A tyrosine on one of the target's helices, with an arginine and a glutamate close by, forms a distinctive polar corner of this binding site. The target is a ProQ/FINO family protein from Rhodoblastus acidophilus, possibly a single domain of it, and the binder is a helical minibinder of 64 residues. Every structure and outcome here is predicted by a model, and no binding has been measured.

Target: MNKTAKARCNAARDLLHAKWPTAFAGRGCSKKPLAIGITKQIMTELPEIGFHRLTAALSDYCSGPTYLRNVIEGAPRVGLDGRPCGVVSPDEASYAAQRLADWKTHRDAKSVERAAQ

Starting binder: QSEEEKKLEKRLSFELREIFGKPPKEFIEKIIEYAKKYRASGEDLEEAFEENKEEIYKEKEKYF

Co-folded model of the target and the binder:
């Protein structure tokens, strides 16, 4: 993400955290799996964020290791009110585990590249 | 379908499922198509998506 787009994405995530602190953790903090379809309620309560910014921000939120490591079969999902709303399915956990493994592989490859410089 | 496309497809299936529930396969395919359009020389496909995802989602908002 370019510098300006990253800033907009970070600002959107900060807005989500400020408005719903029990659902959205801050950057670098451990993140609970979100309720499936949470975007519909967000768009109703905060329409000014805009669909594309919200989608990009949630994509960024869900793609990091502090989110992925918590997407474990049977783990409760959190709604906007901070209450349990659904659970992580086996398929969701399987995809998250694969995504986390890929992230670790990429991180390890970057570490090897830096050491070889 | 290349290995890069398969990898991005898996990521999108997960992320869009987390965000929206059931993403249409056609929507995922269009996102991949747009990531290819934004791809810089020497950049892998996932990097192209990550660097441009706000704009890609803006272009594809009409599918929701």
């Amino acid at each position: 993400m370019n510098k300006t787009a990253k800033a907009r994405c970070n600002a959107a995530r900060d807005l989500l955290h400020a408005k719903w602190p029990t659902a959205f953790a801050g950057r670098g903090c451990s993140k609970k799996p979100l309720a499936i379809g949470i975007t519909k309620q967000i768009m109703t309560e905060l329409p000014e964020i805009g669909f594309h910014r919200l989608t990009a921000a949630l994509s960024d939120y869900c793609s990091g290791p502090t989110y992925l490591r918590n997407v474990i079969e049977g783990a409760p999902r959190v709604g906007l009110d901070g209450r349990p709303c659904g659970v992580v399915s086996p398929d969701e956990a399987s995809y998250a585990a694969q995504r986390l493994a890929d992230w670790k592989t990429h991180r390890d490859a970057k570490s090897v590249e830096r050491a070889a410089q | 379908q290349s290995e890069e496309e398969k990898k991005l497809e898996k990521r999108l299936s997960f992320e869009l499922r987390e965000i929206f529930g059931k993403p249409p396969k056609e929507f995922i395919e269009k996102i991949i198509e747009y990531a290819k359009k934004y791809r810089a020389s020497g950049e892998d496909l996932e990097e192209a998506f990550e660097e441009n995802k706000e704009e890609i989602y803006k272009e594809k908002e009409k599918y929701f």

That tyrosine is the target's Y67, and its neighbours are R77 and E92. The binder's first helix runs past them, from the target's Y95 and R99 to its T39. The binder's third helix lies along the target helix that carries F51, H52, T55 and S59.

## Round 1: positions 18 and 49

With E18→Q and F49→Y, the design scores above the start and becomes the current lead. On the first helix, E18 forms a salt bridge with the target's R77 but sits near the like charge of E92. Neutral glutamine hydrogen-bonds to both Y67 and R77 without that repulsion, and its backbone bonds to the target's G37. On the third helix, the new hydroxyl of Y49 turns a faint contact with the target's S59 into a hydrogen bond. Either replacement could account for the gain.

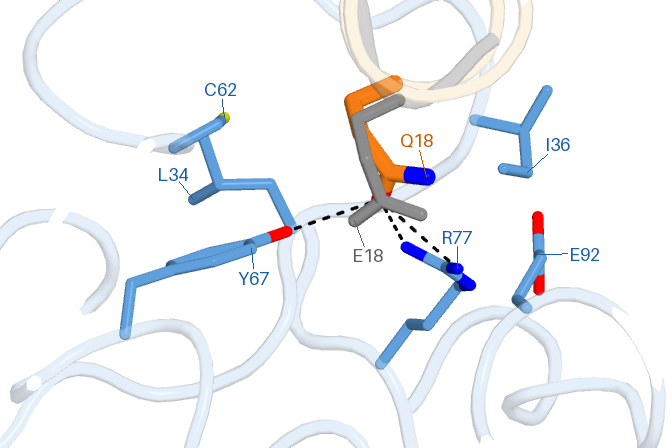
E18→Q beside the target's Y67, R77 and E92, with the old side chain gray, the new one orange and target residues blue. Here and below, any dashes link polar atoms that lie close in one sampled model; a bond that most other predictions lack is treated as absent in the text.

## Round 2: positions 10 and 11

K10→F with R11→T scores below the current lead and is dropped. K10 rests against the target's Y95, which phenylalanine only brushes. Threonine removes a positive charge near the target's R99 but hardly reaches that residue. The pair seems to give up contact and put little in its place.

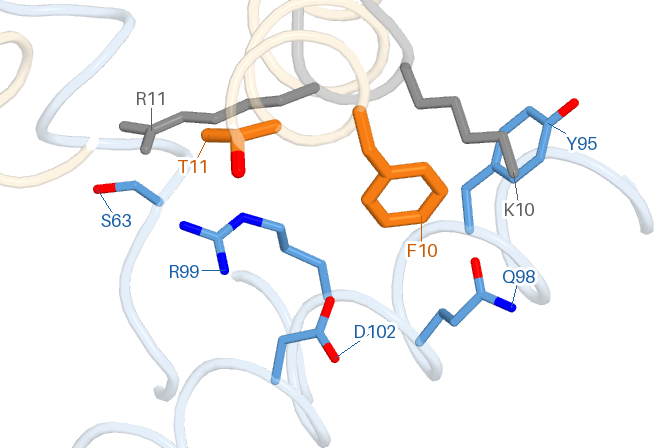
K10→F and R11→T near the target's Y95, Q98 and R99.

## Round 3: positions 11 and 15

The modelled interaction gets stronger with R11→L and E15→L, and both are kept. L11 lies against the target's Y95 and R99, putting a nonpolar side chain where like charges faced each other. L15 gives up the glutamate's hydrogen bond to the target's S59 but covers S59, C62 and S63. Both sites plausibly favor burial by a hydrocarbon side chain.

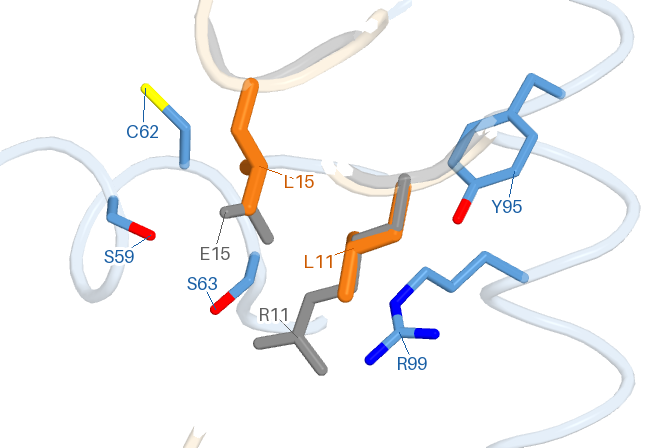
R11→L and E15→L with the target's S59, C62, S63, Y95 and R99.

## Round 4: positions 11, 46 and 57

L11→M, E46→W and Y57→T together score far below the current lead, which stands. The model cannot place this variant reliably, so only the old contacts are informative. Tryptophan cannot keep E46's salt bridge to the target's R99, and threonine lacks the ring that Y57 lays over the target's H52, T55 and A56. Methionine looks the mildest change, but the effects cannot be separated.

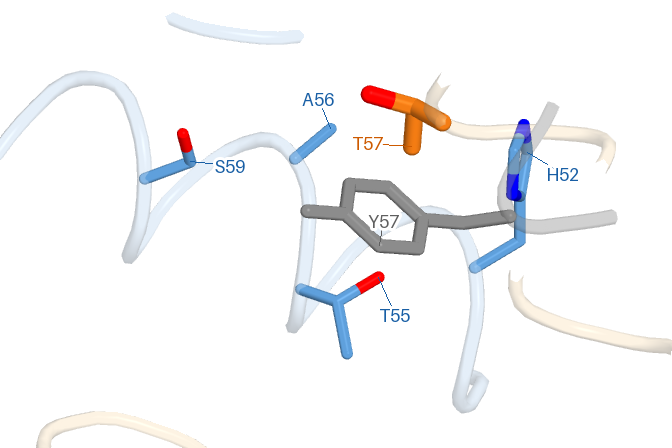
Y57→T with the target's H52, T55, A56 and S59.

## Round 5: positions 14 and 18

F14→K with Q18→I makes the modelled interaction much weaker and is discarded. The binder's position becomes uncertain. In the lead, F14 sits in a largely nonpolar patch formed by the target's L68, V71, Y95 and A96, probably a poor home for a charge. Isoleucine, meanwhile, cannot make Q18's side-chain hydrogen bonds to the target's Y67 and R77.

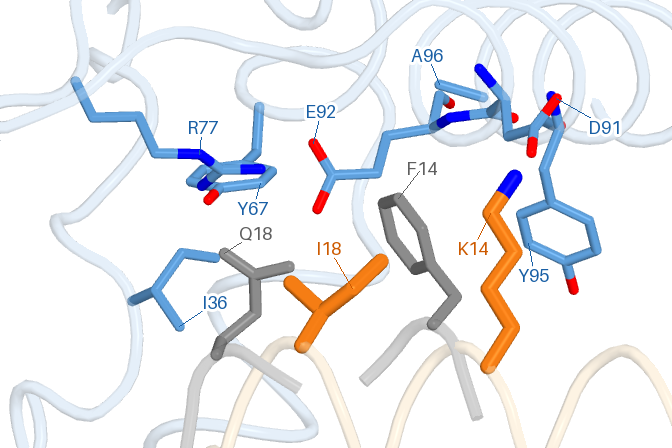
F14→K and Q18→I, laid onto the earlier design's pose, near the target's Y67, R77, Y95 and A96.

## Round 6: positions 19 and 57

I19→F and Y57→F give a design that scores above the current lead and takes its place. F19 retains the isoleucine's contacts with the target's T39 and L58, extends to S59, and adds a backbone hydrogen bond to I38. F57 stays on the target's H52 and T55 while exchanging A56 for F51. A fuller fit at 19 and ring-to-ring contact at 57 are both reasonable explanations.

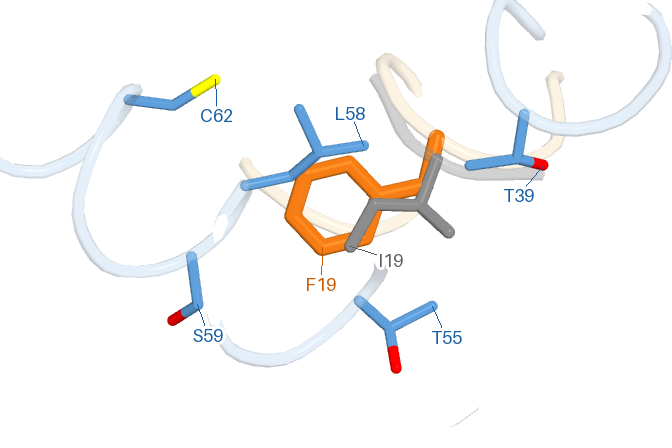
I19→F among the target's T39, T55, L58, S59 and C62.

## Round 7: positions 50 and 51

E50→N with E51→D strengthens the modelled interaction, and the pair is carried forward. E50 sits near the target's D60, so a neutral asparagine probably relieves repulsion, even though it makes little contact itself. D51 stays at the target's N-terminus, with its hydrogen bond moving from the backbone of M1 to that of N2.

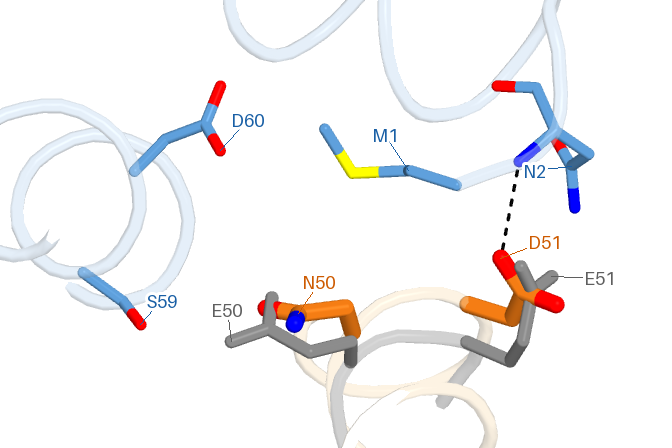
E50→N and E51→D near the target's M1, N2, S59 and D60.

## Round 8: positions 23, 28 and 40

The variant with P23→A, I28→V and A40→K scores above the current lead and succeeds it. Positions 23 and 40 are in loops and 28 is on the second helix, and none touches the target steadily before or after. Elsewhere, F19 gains contact with the target's T55 and C62, while R17 loses a salt bridge to the target's E92. The binder may settle differently, but the contacts offer no direct explanation.

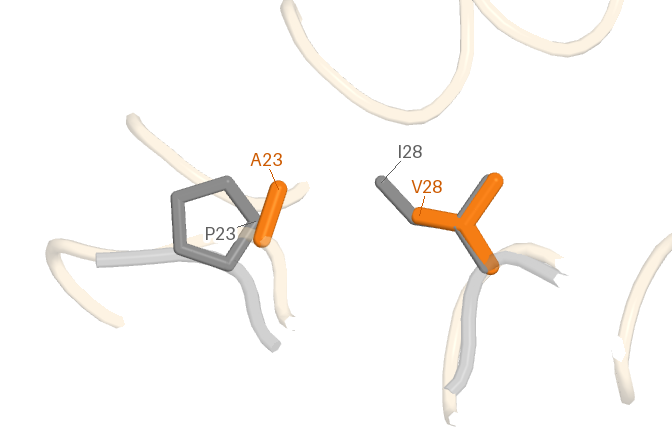
P23→A and I28→V, with no target residue close enough to draw.

## Round 9: positions 19 and 57

After F19→L and F57→W the modelled interaction is weaker, so both phenylalanines stay. Leucine holds the backbone bonding to the target's T39 and the contact with L58, but no longer covers T55, S59 or C62. Tryptophan shifts from the target's F51 to A56. An underfilled site at 19 is a likely cost, though the larger ring at 57 may contribute.

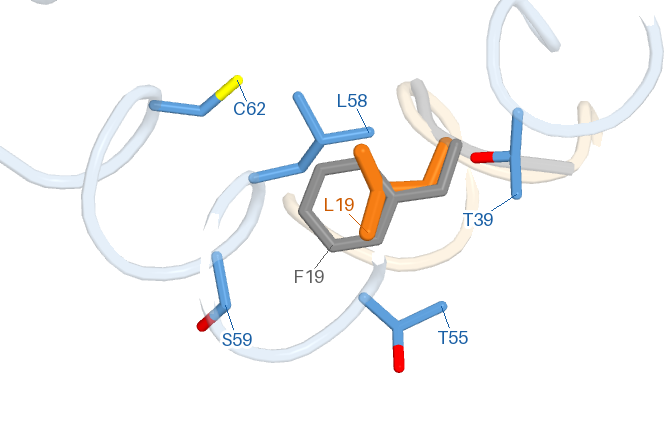
F19→L with the target's T39, T55, L58, S59 and C62.

## Round 10: positions 18 and 57

Q18→R with F57→W scores far below the current lead and is set aside. Arginine keeps the hydrogen bond to the target's Y67 and forms a salt bridge with E92, but the bond to R77 gives way to a meeting of like charges. Nearby, F14, L15 and F19 each lose some target contact. W57 touches the same residues as F57 here, so suspicion falls mainly on the arginine.

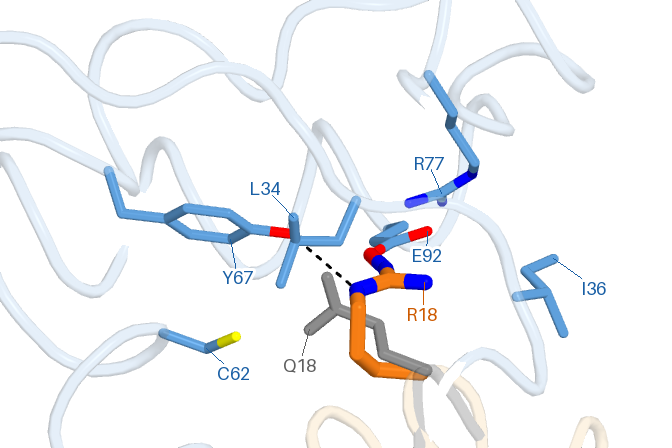
Q18→R among the target's L34, C62, Y67, R77 and E92.

## Round 11: positions 17, 18 and 20

The modelled interaction gets much weaker with R17→K, Q18→V and F20→H, and none is kept. No dependable arrangement of the complex emerges. R17 only grazes the target's I36, so the other replacements seem more consequential. Valine cannot hydrogen-bond to the target's Y67 or R77, and histidine puts a smaller, polar ring where F20 meets the target's T39, F51 and T55.

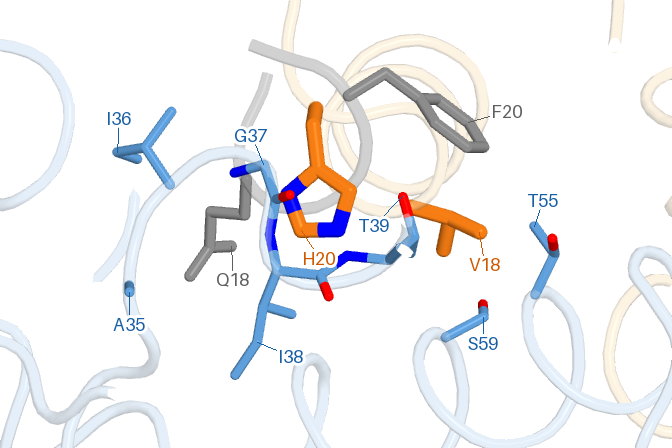
Q18→V and F20→H, laid onto the earlier design's pose, near the target's G37, I38, T39 and T55.

## Round 12: positions 11, 18 and 61

Combining L11→E, Q18→K and E61→R yields a design that scores far below the current lead and goes no further. E11 gains a salt bridge to the target's R99 and K18 gains one to E92, while R61 touches the target's F51 as the glutamate did. However, the hydrogen bonds from position 18 to Y67 and R77 disappear, and F14 slips off the target's L68 and V71. The new charge pairs apparently cannot repay those losses.

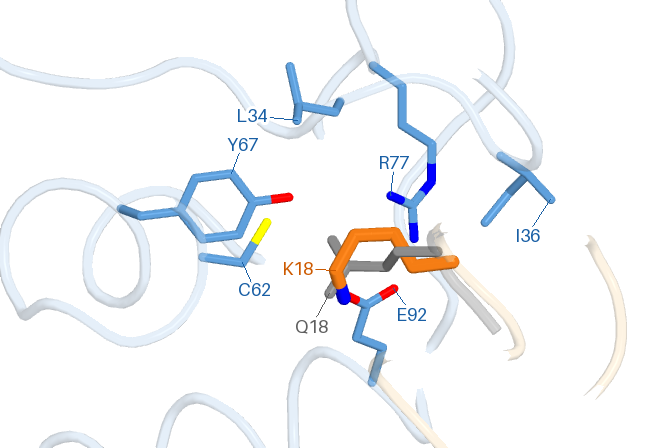
Q18→K beside the target's I36, C62, Y67, R77 and E92.

## Round 13: positions 53 and 54

K53→Y and E54→W weaken the modelled interaction, leaving the lead unchanged. Both rings on the third helix touch more of the target: Y53 reaches M1 and C9 and hydrogen-bonds to D60, and W54 spreads across A5, R8, C9, H52, R53 and A56. In exchange, the salt bridges from K53 to the target's D60 and from E54 to its R8 are gone. Matching charge may matter more here than covering surface.

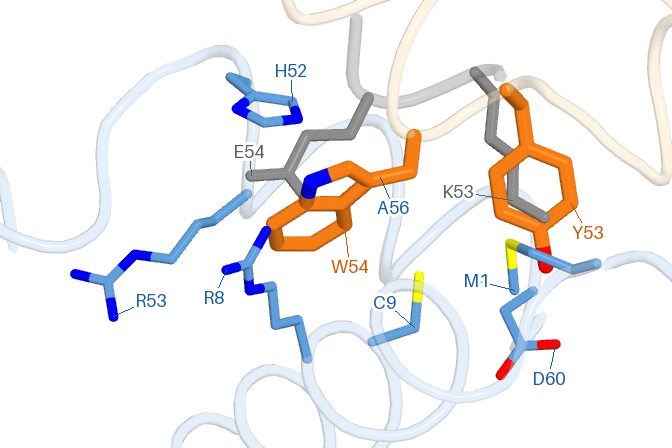
K53→Y and E54→W with the target's R8, C9, H52, A56 and D60.

## Round 14: positions 11 and 20

With L11→E and F20→Q, the design scores below the current lead and is not retained. E11 again pairs with the target's R99 and also hydrogen-bonds to Y95. Q20 stays against the target's T39 and F51 and hydrogen-bonds to T55. Both trade a hydrophobic side chain for a polar one, and the new bonds may not cover the cost of shedding water.

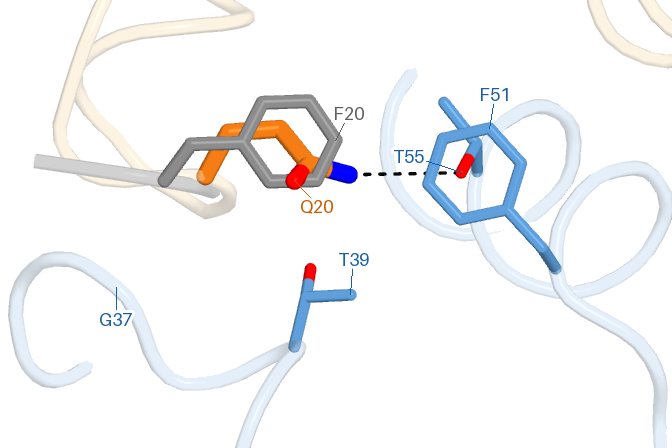
F20→Q near the target's G37, T39, F51 and T55.

## Round 15: positions 11, 18 and 53

L11→R, Q18→E and K53→F leave the modelled interaction much weaker, and the current lead remains. The prediction offers no trustworthy placement. The first two replacements restore starting residues that sat near like charges on the target, R99 and E92, and the third removes the salt bridge to its D60. Since the starting design docks with R11 and E18, those residues alone do not explain the loss of the pose.

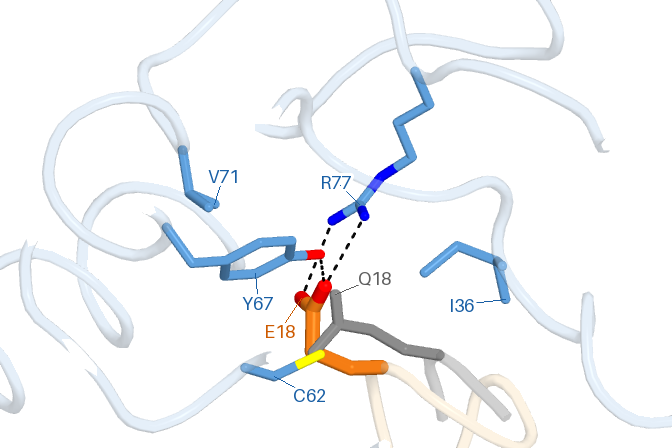
Q18→E with the target's I36, C62, Y67, V71 and R77.

## Round 16: positions 27, 30 and 39

F27→I, K30→E and R39→K score above the current lead, and all are adopted. These positions, on the second helix and a loop, have no steady contact with the target in either design. The interface even loses a little, including D51's contacts with the target's M1 and N2. An effect on the binder's own fold or charge is possible, but the contacts do not account for the gain.

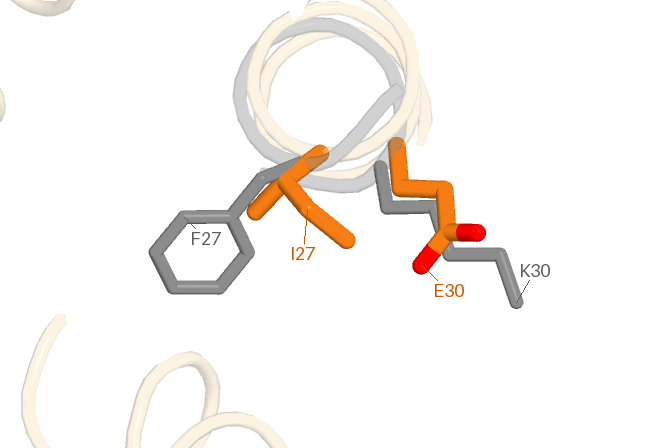
F27→I and K30→E, with no target residue near enough to be shown.

## Round 17: positions 15, 54 and 61

The modelled interaction is weaker with L15→Q, E54→A and E61→R, so these are dropped. Q15 hydrogen-bonds to the target's S59 but leaves C62, and Q18 loses its bond to the target's R77. Alanine gives up the salt bridge with the target's R8, while R61 still touches its F51. The changes at 15 and 54 are the likelier causes.

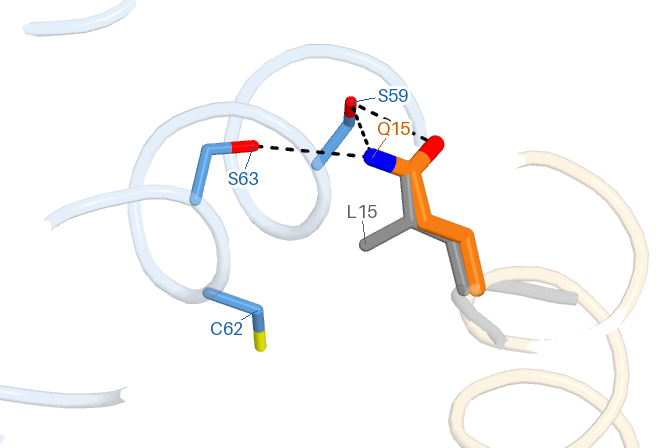
L15→Q against the target's S59, C62 and S63.

## Round 18: positions 17, 19 and 54

R17→K, F19→T and E54→A score below the current lead and are not kept. Position 17 remains at the fringe, near the target's I36. T19 preserves backbone bonding to the target's T39 and contact with L58 but, like leucine before it, leaves T55, S59 and C62. A54 touches the target's R8 without pairing with its charge. Either loss could explain the result.

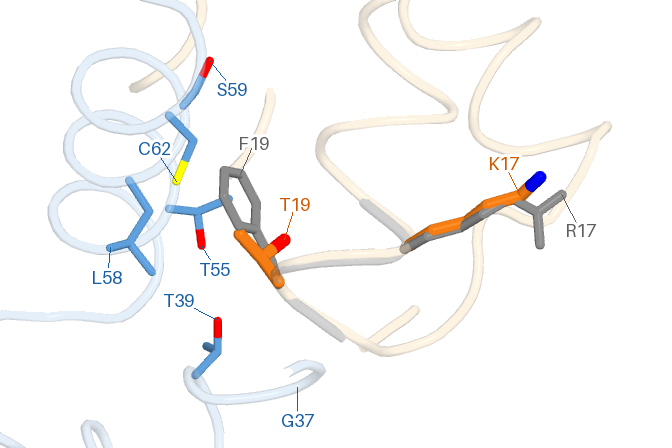
R17→K and F19→T near the target's G37, T39, T55, L58, S59 and C62.

## The design and its site

The best design is the one from round 16, which carries the replacements of rounds 1, 3, 6, 7, 8 and 16. It scores far above the start, and its interface is predicted with confidence.

Final binder: QSEEEKKLEKLLSFLLRQFFGKAPKEIVEEIIEYAKKYKKSGEDLEEAYNDNKEEIFKEKEKYF

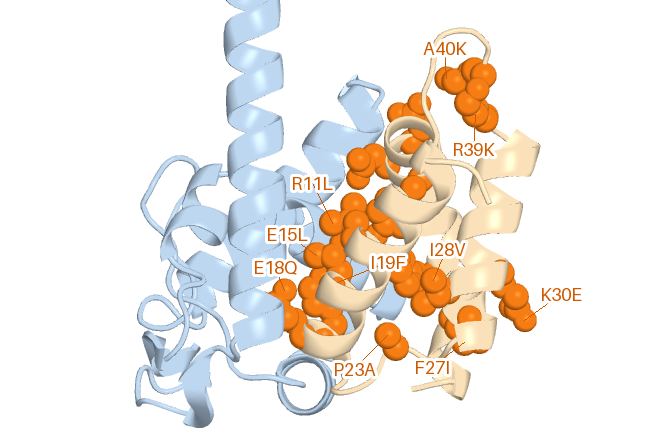
The whole final complex, with the target pale blue, the binder pale orange and side chains that differ from the start as orange spheres.

Since replacements always come in groups, the preference at any one position is an inference. On the binder's first helix, the predictions favor a hydrophobic face: leucine at 11 against the target's Y95 and R99, phenylalanine at 14 against L68 and Y95, and leucine at 15 over S59 and C62. They favor a full aromatic ring at 19, spanning the target's T55, L58, S59 and C62, and another at 20 beside T39 and F51. Within that face, position 18 appears to need a neutral hydrogen-bonding side chain, with glutamine serving both Y67 and R77.

On the third helix, the predictions favor phenylalanine at 57 over the target's F51, H52 and T55, and tyrosine at 49 bonded to its S59. Charges do best when they complement the target, as E46 does with R99, K53 with D60 and E54 with R8, while position 50 is neutral beside D60. The predictions argue against charged or aliphatic side chains at 18, smaller ones at 19, polar ones along the hydrophobic face, and bulky rings in place of the salt bridges.